Nanobody variants against a plant autophagy-related protein

The target is an autophagy-related protein from flowering plants (Mesangiospermae), with the sequence: MMAKTSSFKLEHPLEKRQSEADRIREKYPDRIPVIVEKAERSDIPDIDKKKYLVPADLTVGQFVYVVRKRIKLSAEKAIFIFVKNTLPPTAALMSAIYEENKDEDGFLYMTYSGENTFGLH

The starting binder is a nanobody (VHH), with the sequence: EVQLVESGGGLVQPGGSLRLSCAASGFNFSDGLMYWVRQAPGKGLEWVATITDDGDEKYYVDSVKGRFTISRDNAKKSLYLQMNSLRAEDTAVYYCARLDTNPLPGGVIGPYEKYRGQGTLVTVSS

Predicted starting complex, target first:
């Protein structure tokens, strides 16, 4: 089966995504434009909003906490957030992750899952 | 009106201790993740420590682990940072901050300047 392309990328042409990211960076220069989507085949709840403008000095772990709250995940359930199929360090700044991993459209794409699927079981 | 007021900074010798306090008002303190960031002279902001709403989980940047302790008192709407074994590289303005998990329209995670105080200066010098 083909790997699933980001839903946001399917819904919006590259030029529109680039224009949106540029506008966000101009209006909110201290924020990182992030797209958060559920991993294929995960039974974790869906997120209510995909697009987040995240302060540059937020850590990955703090943003994971935001995502937990948005999906209303019960406290005993695990969540993992991936960038390019890699689990980023929780103490890393979102700005550092962004500069290393931003897409050609100017967004950072992150995928959340209820299981650590890096390397596929 | 959201207010965060830091205090407890000062001049201290290497190896010394300081306890920073942050008094909060204008929001539901117990319903929010709190953290400390610092800015050394001429540098950008560095995250230092985070504590969850109920105080059960605490996280630290590697350079302060074992030396700093974050805590909160939800009844007093206060956040604390106990800093022991201070080093010259800990010299910075320290800010307390709140992470709002309810985004504003357009997915905007609230501006840190609204949820960050004016700071308290810590100087570690002989």
């Amino acid at each position: 089966m083909m790997a699933k392309t980001s839903s946001f990328k399917l819904e919006h042409p590259l030029e529109k995504r680039q224009s949106e990211a540029d506008r966000i960076r101009e209006k909110y220069p201290d924020r990182i434009p992030v797209i958060v989507e559920k991993a294929e085949r995960s039974d974790i709840p869906d997120i209510d909003k995909k697009k987040y403008l995240v302060p540059a000095d937020l850590t990955v772990g703090q943003f994971v906490y935001v995502v937990r709250k948005r999906i209303k995940l019960s406290a005993e359930k695990a969540i993992f957030i991936f960038v390019k199929n890699t689990l980023p360090p929780t103490a890393a700044l979102m700005s550092a992750i962004y500069e290393e991993n931003k897409d050609e459209d100017g967004f950072l794409y992150m995928t959340y899952s209820g299981e650590n699927t890096f390397g596929l079981h | 009106e959201v207010q965060l007021v830091e205090s407890g900074g000062g001049l201290v010798q290497p190896g010394g201790s300081l306890r920073l306090s942050c008094a909060a008002s204008g929001f539901n303190f117990s319903d929010g993740l709190m953290y400390w960031v610092r800015q050394a002279p001429g540098k950008g902001l560095e995250w230092v420590a985070t504590i969850t709403d109920d105080g059960d989980e605490k996280y630290y940047v590697d350079s302060v682990k074992g030396r700093f302790t974050i805590s909160r008192d939800n009844a007093k709407k206060s956040l604390y940072l106990q800093m022991n074994s201070l080093r010259a590289e800990d010299t910075a303005v320290y800010y307390c901050a709140r992470l709002d998990t309810n985004p504003l329209p357009g997915g905007v995670i609230g501006p840190y300047e609204k949820y960050r105080g004016q700071g308290t200066l810590v100087t570690v010098s002989s």

The site on the target includes a helix bearing Gln62, Tyr65, Val66 and Lys69, a strand running from Lys51 to Pro55, and a neighboring region around Ile24, Tyr28 and Arg31. The starting binder meets the helix with all three complementarity-determining regions (CDRs), and CDR3 also lies along the strand. Residues are numbered sequentially along each chain, not by an antibody scheme. All structures and outcomes here are computed predictions, and none has been measured.

The first candidate changes binder leucine 33 to phenylalanine in CDR1, where the leucine rests against target Tyr65. It ranks lower than the starting design. No reliable pose emerges, so contacts cannot explain the result.

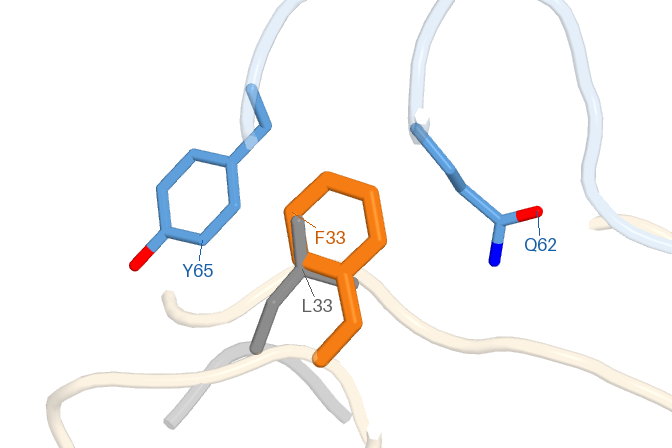
Leucine 33 (gray) to phenylalanine (orange), with target Gln62 and Tyr65 (blue). Throughout, dashed lines are the polar contacts of just the one model drawn; a bond that most other predictions lack is treated as absent in the text.

Again from the starting design, valine 108 is changed to tryptophan in CDR3. The valine touches target Tyr28, Arg31 and Leu53. This candidate ranks far higher and becomes the best design so far. The pose shifts, and Trp108 lies among target Glu20, Ile24, Pro33, Lys51, Tyr52, Leu53 and Phe107, with a hydrogen bond to Glu20. The large indole ring probably fills a mostly hydrophobic pocket that valine cannot reach.

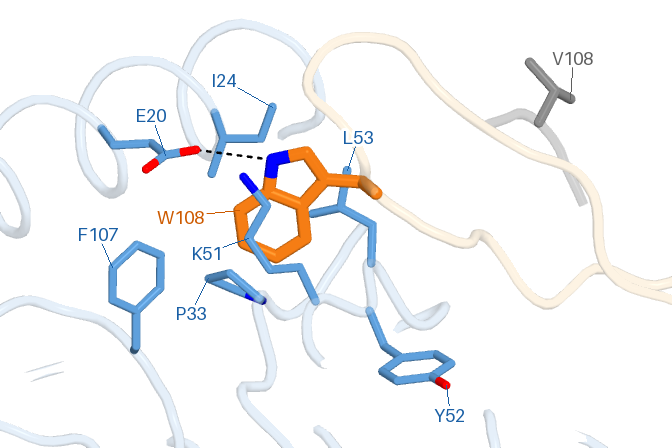
Valine 108 to tryptophan, with target residues including Glu20, Ile24, Pro33 and Phe107.

With Trp108 carried forward, the next edit is leucine 33 to isoleucine. Leu33 now contacts target Gln62 and Tyr65 and has a backbone hydrogen bond to the latter. The calculation strongly disfavors the edit. Isoleucine keeps only the packing against Tyr65, suggesting that a side chain branched close to the backbone fits this surface poorly.

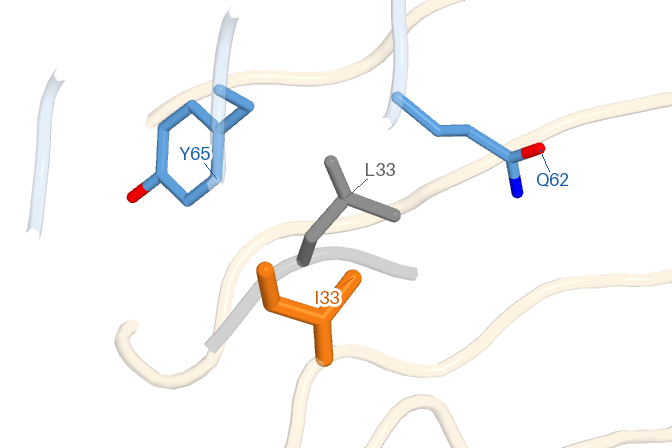
Leucine 33 to isoleucine, with target Gln62 and Tyr65.

Leucine 33 to aspartate puts a charge in place of the same side chain against target Gln62 and Tyr65. The candidate ranks lower. Asp33 gains a salt bridge to target Lys69 and hydrogen-bonds to Tyr65, but binder Thr50 loses its hold on Gln62. The new polar contacts apparently do not repay those losses.

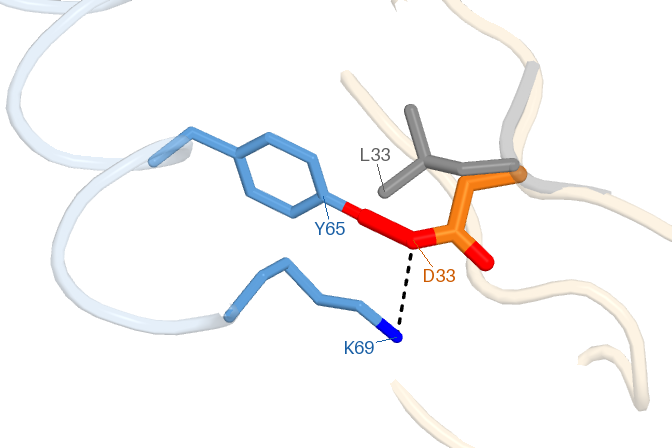
Leucine 33 to aspartate, with target Tyr65 and Lys69.

In CDR2, aspartate 53 is changed to serine. The aspartate forms a hydrogen bond with target Tyr65 and a salt bridge with Lys69. This candidate ranks far worse than the best design so far. Serine makes no lasting contact with the target, probably because it lacks both the reach and the charge of the carboxylate.

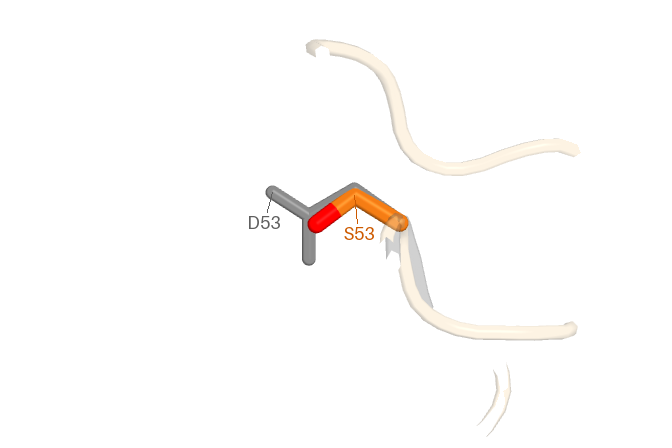
Aspartate 53 to serine, with no target residue near enough to show.

Tryptophan 108 to isoleucine alters the binder residue lying among target Ile24, Pro33 and Phe107. It ranks far lower. The pose shifts, and isoleucine touches target Tyr28, Arg31 and Leu53, just as valine did. Hydrophobicity alone therefore seems insufficient without the size to occupy the pocket.

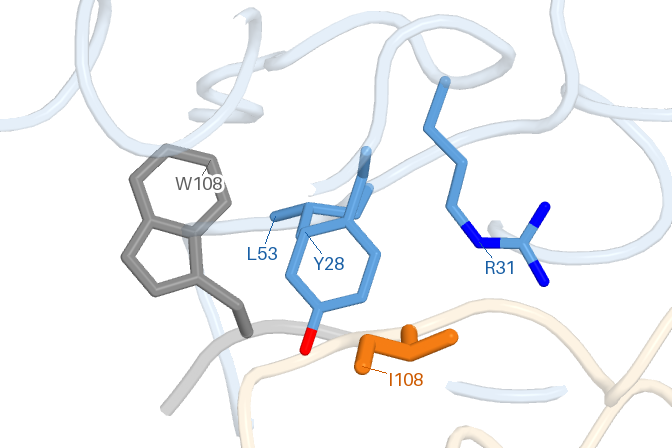
Tryptophan 108 to isoleucine, with target Tyr28, Arg31 and Leu53.

Nearby in CDR3, leucine 104, which leans on target Leu53, is changed to threonine. The edit is strongly disfavored by the calculation. Loss of a hydrophobic contact is a plausible cause, but there is no dependable pose in which to check it.

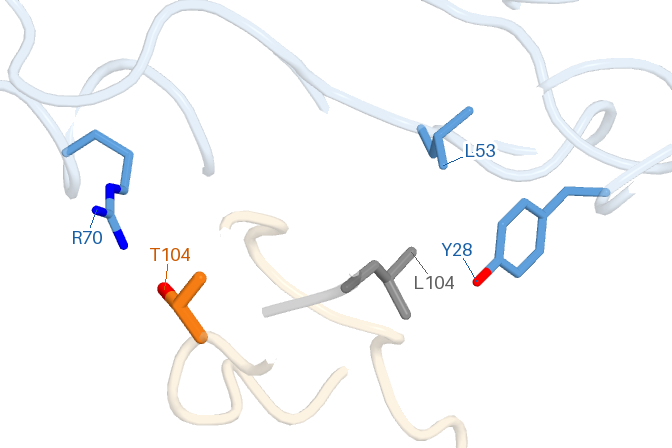
Leucine 104 to threonine, overlaid on the earlier pose, with target Tyr28, Leu53 and Arg70.

The next candidate changes proline 105 to methionine, at a position that only grazes target Lys27 and Tyr28. It ranks far worse. Methionine reaches target Tyr28, Arg31 and Leu53, but binder Leu104 leaves Leu53, and binder Gly106 loses its backbone hydrogen bond to target Lys51. Proline may matter chiefly by holding the loop in a shape that positions its neighbors.

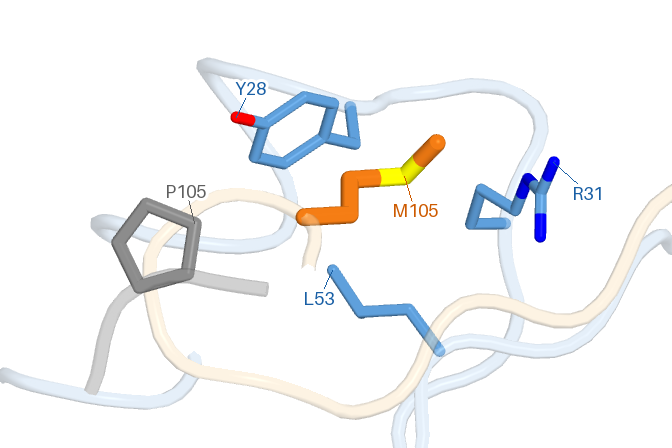
Proline 105 to methionine, with target Tyr28, Arg31 and Leu53.

Leucine 104 to lysine places a long, charged side chain where the leucine meets target Leu53. This candidate ranks far lower. The pose shifts and lysine finds no stable partner. Together with the threonine result, this suggests that the position needs a nonpolar side chain to cover Leu53.

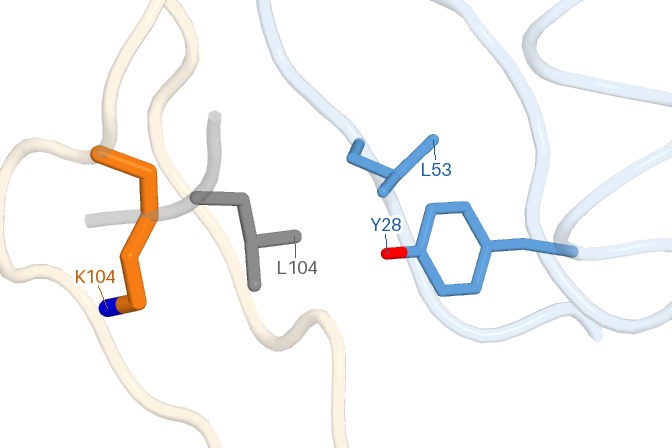
Leucine 104 to lysine, with target Tyr28 and Leu53.

Further along CDR3, glycine 110 is changed to glutamate. The glycine makes only glancing contact with target Arg31 and Leu53. The candidate ranks higher, and Glu110 joins Trp108 in the best design so far. The glutamate forms a salt bridge with Arg31, which probably outweighs the contacts lost elsewhere, including a backbone hydrogen bond from binder Pro111 to the same arginine.

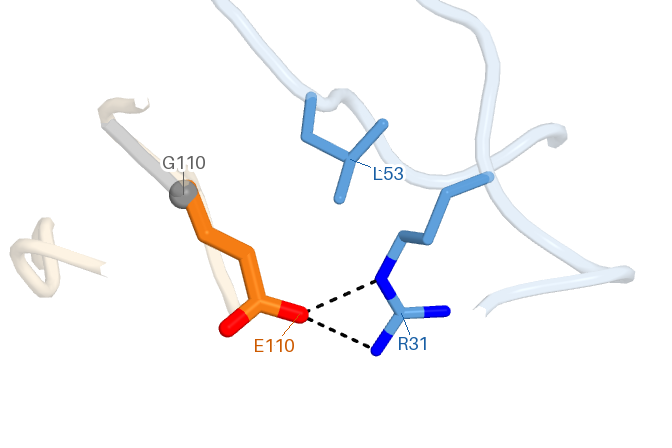
Glycine 110 to glutamate, with target Arg31 and Leu53.

Leucine 33 to isoleucine is then tried on this new background, where the leucine still touches target Gln62 and Tyr65. It ranks far worse. Isoleucine again loses Gln62, and a new salt bridge between binder Asp31 and target Lys69 evidently does not compensate.

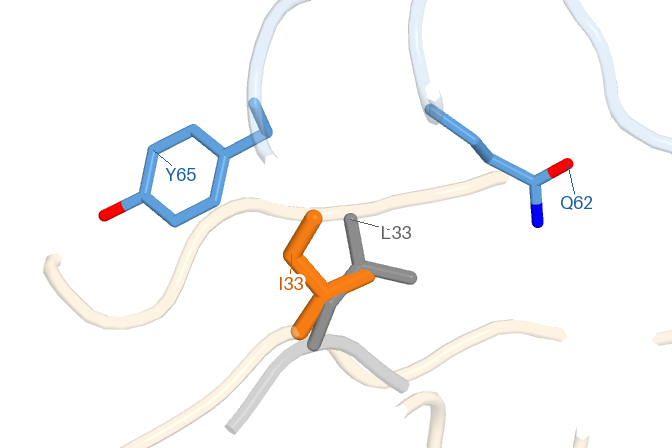
Leucine 33 to isoleucine in the design carrying Glu110, with target Gln62 and Tyr65.

Asparagine 102 to glutamine lengthens a CDR3 side chain by a methylene group. The asparagine hydrogen-bonds to target Arg70 in the starting design but has no persistent contact in the best design so far. The calculation favors the edit, which is carried forward. Glutamine has no persistent contact either, so the interface offers no explanation.

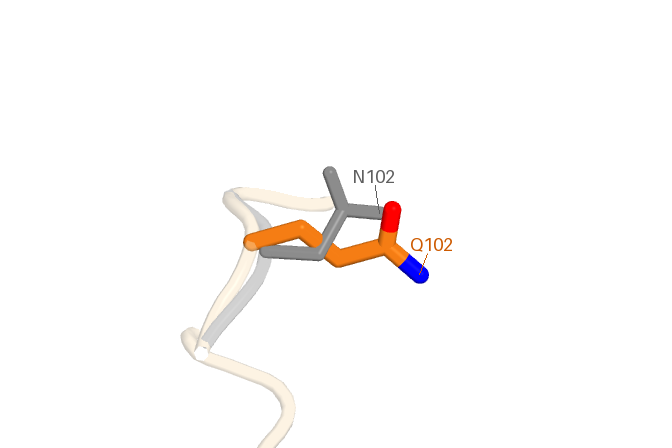
Asparagine 102 to glutamine, with no target residue near enough to show.

In CDR2, threonine 50 is changed to lysine. The threonine sits against target Gln62 and hydrogen-bonds to it. The candidate ranks far lower. Lysine touches target Gly61 and Gln62 without that bond, while binder Leu33 loses Gln62 and binder Asp53 loses its hydrogen bond to Tyr65. The longer side chain may crowd this closely fitted patch.

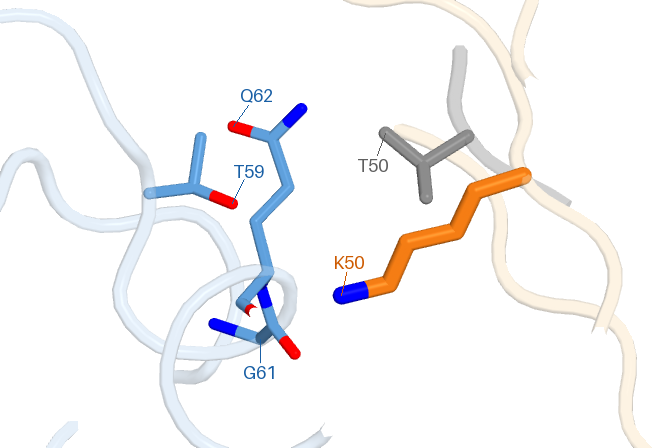
Threonine 50 to lysine, with target Thr59, Gly61 and Gln62.

Tyrosine 59 to proline replaces a CDR2 residue that lies against target Gly61 and Thr90. This candidate ranks worse. Proline merely brushes Thr90, probably being too short to cover the surface that the aromatic ring spans.

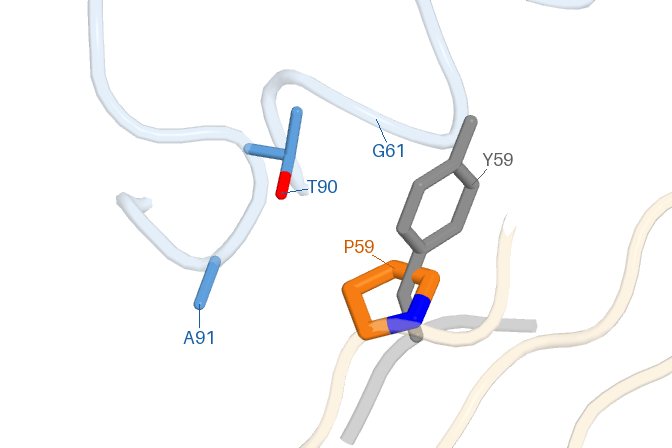
Tyrosine 59 to proline, with target Gly61, Thr90 and Ala91.

Leucine 33 to threonine brings a smaller, polar side chain to the contact with target Gln62 and Tyr65. The calculation strongly disfavors it. Threonine scarcely reaches Tyr65, and binder Thr50 and Asp53 lose their hydrogen bonds to the helix. Threonine shares isoleucine's branching near the backbone, which supports the inference that shape matters here.

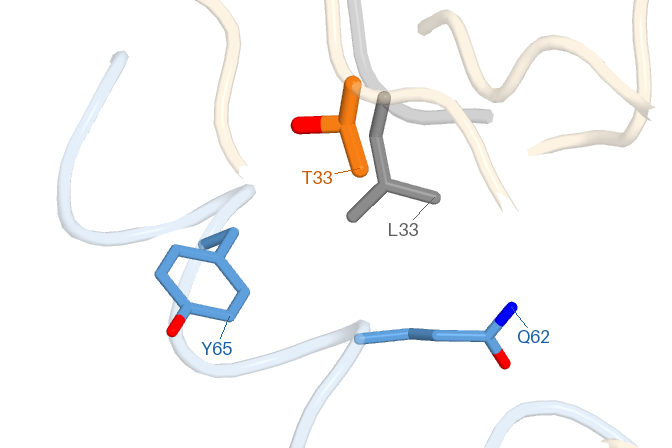
Leucine 33 to threonine, with target Gln62 and Tyr65.

At the base of CDR3, leucine 99 is changed to tyrosine. The leucine lightly touches target Leu58, Gln62 and Val66. The candidate ranks far lower. Tyrosine presses against Leu58, but binder Leu33, Trp47 and Thr101 lose contact with target Gln62, Ala91 and Val66, respectively. The ring may wedge the surrounding surfaces apart.

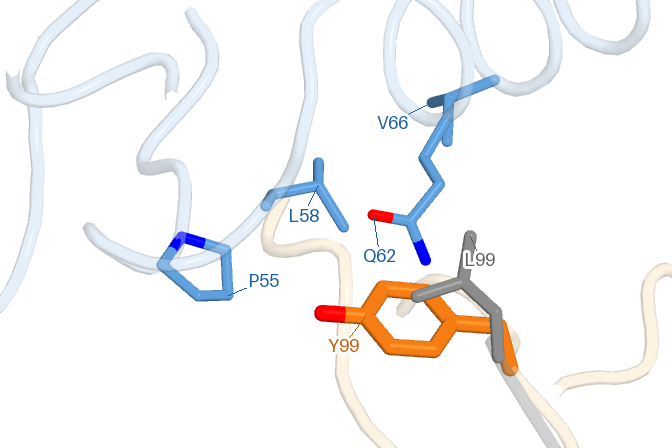
Leucine 99 to tyrosine, with target Pro55, Leu58, Gln62 and Val66.

The best design overall combines valine 108 to tryptophan, glycine 110 to glutamate and asparagine 102 to glutamine. It ranks far higher than the starting design, and its interface is predicted with confidence. Its sequence is: EVQLVESGGGLVQPGGSLRLSCAASGFNFSDGLMYWVRQAPGKGLEWVATITDDGDEKYYVDSVKGRFTISRDNAKKSLYLQMNSLRAEDTAVYYCARLDTQPLPGGWIEPYEKYRGQGTLVTVSS

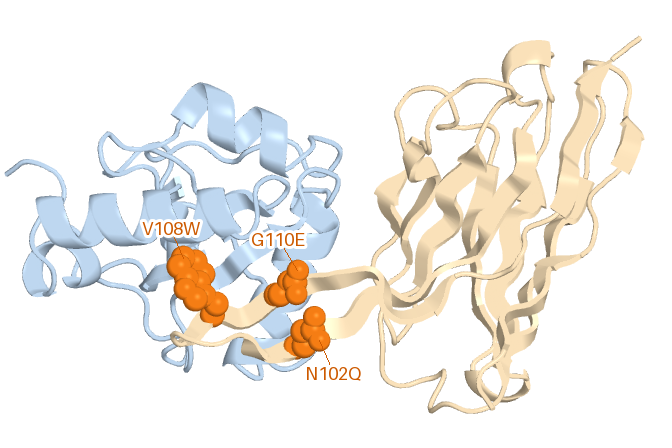
The final complex, with the target in pale blue, the binder in pale orange and the edited side chains Gln102, Trp108 and Glu110 as orange spheres.

The predictions favor a binder that engages pocket, strand and helix together. In CDR3 they favor a large aromatic side chain, tryptophan, at 108, a nonpolar leucine at 104 against target Leu53, proline at 105, and an acidic residue at 110 opposite target Arg31. Glutamine is preferred to asparagine at 102, for no visible reason. Binder Ile109, left unedited, pairs its backbone with target Lys51 and Leu53. Against the helix, the favored binder residues are leucine at 33, a small hydrogen-bonding threonine at 50, aspartate at 53 for target Tyr65 and Lys69, and tyrosine at 59. The predictions disfavor smaller aliphatic residues at 108, polar ones at 104, loss of the charge at 53, added bulk at 50 or 99, and every replacement tried at 33, especially those branched near the backbone.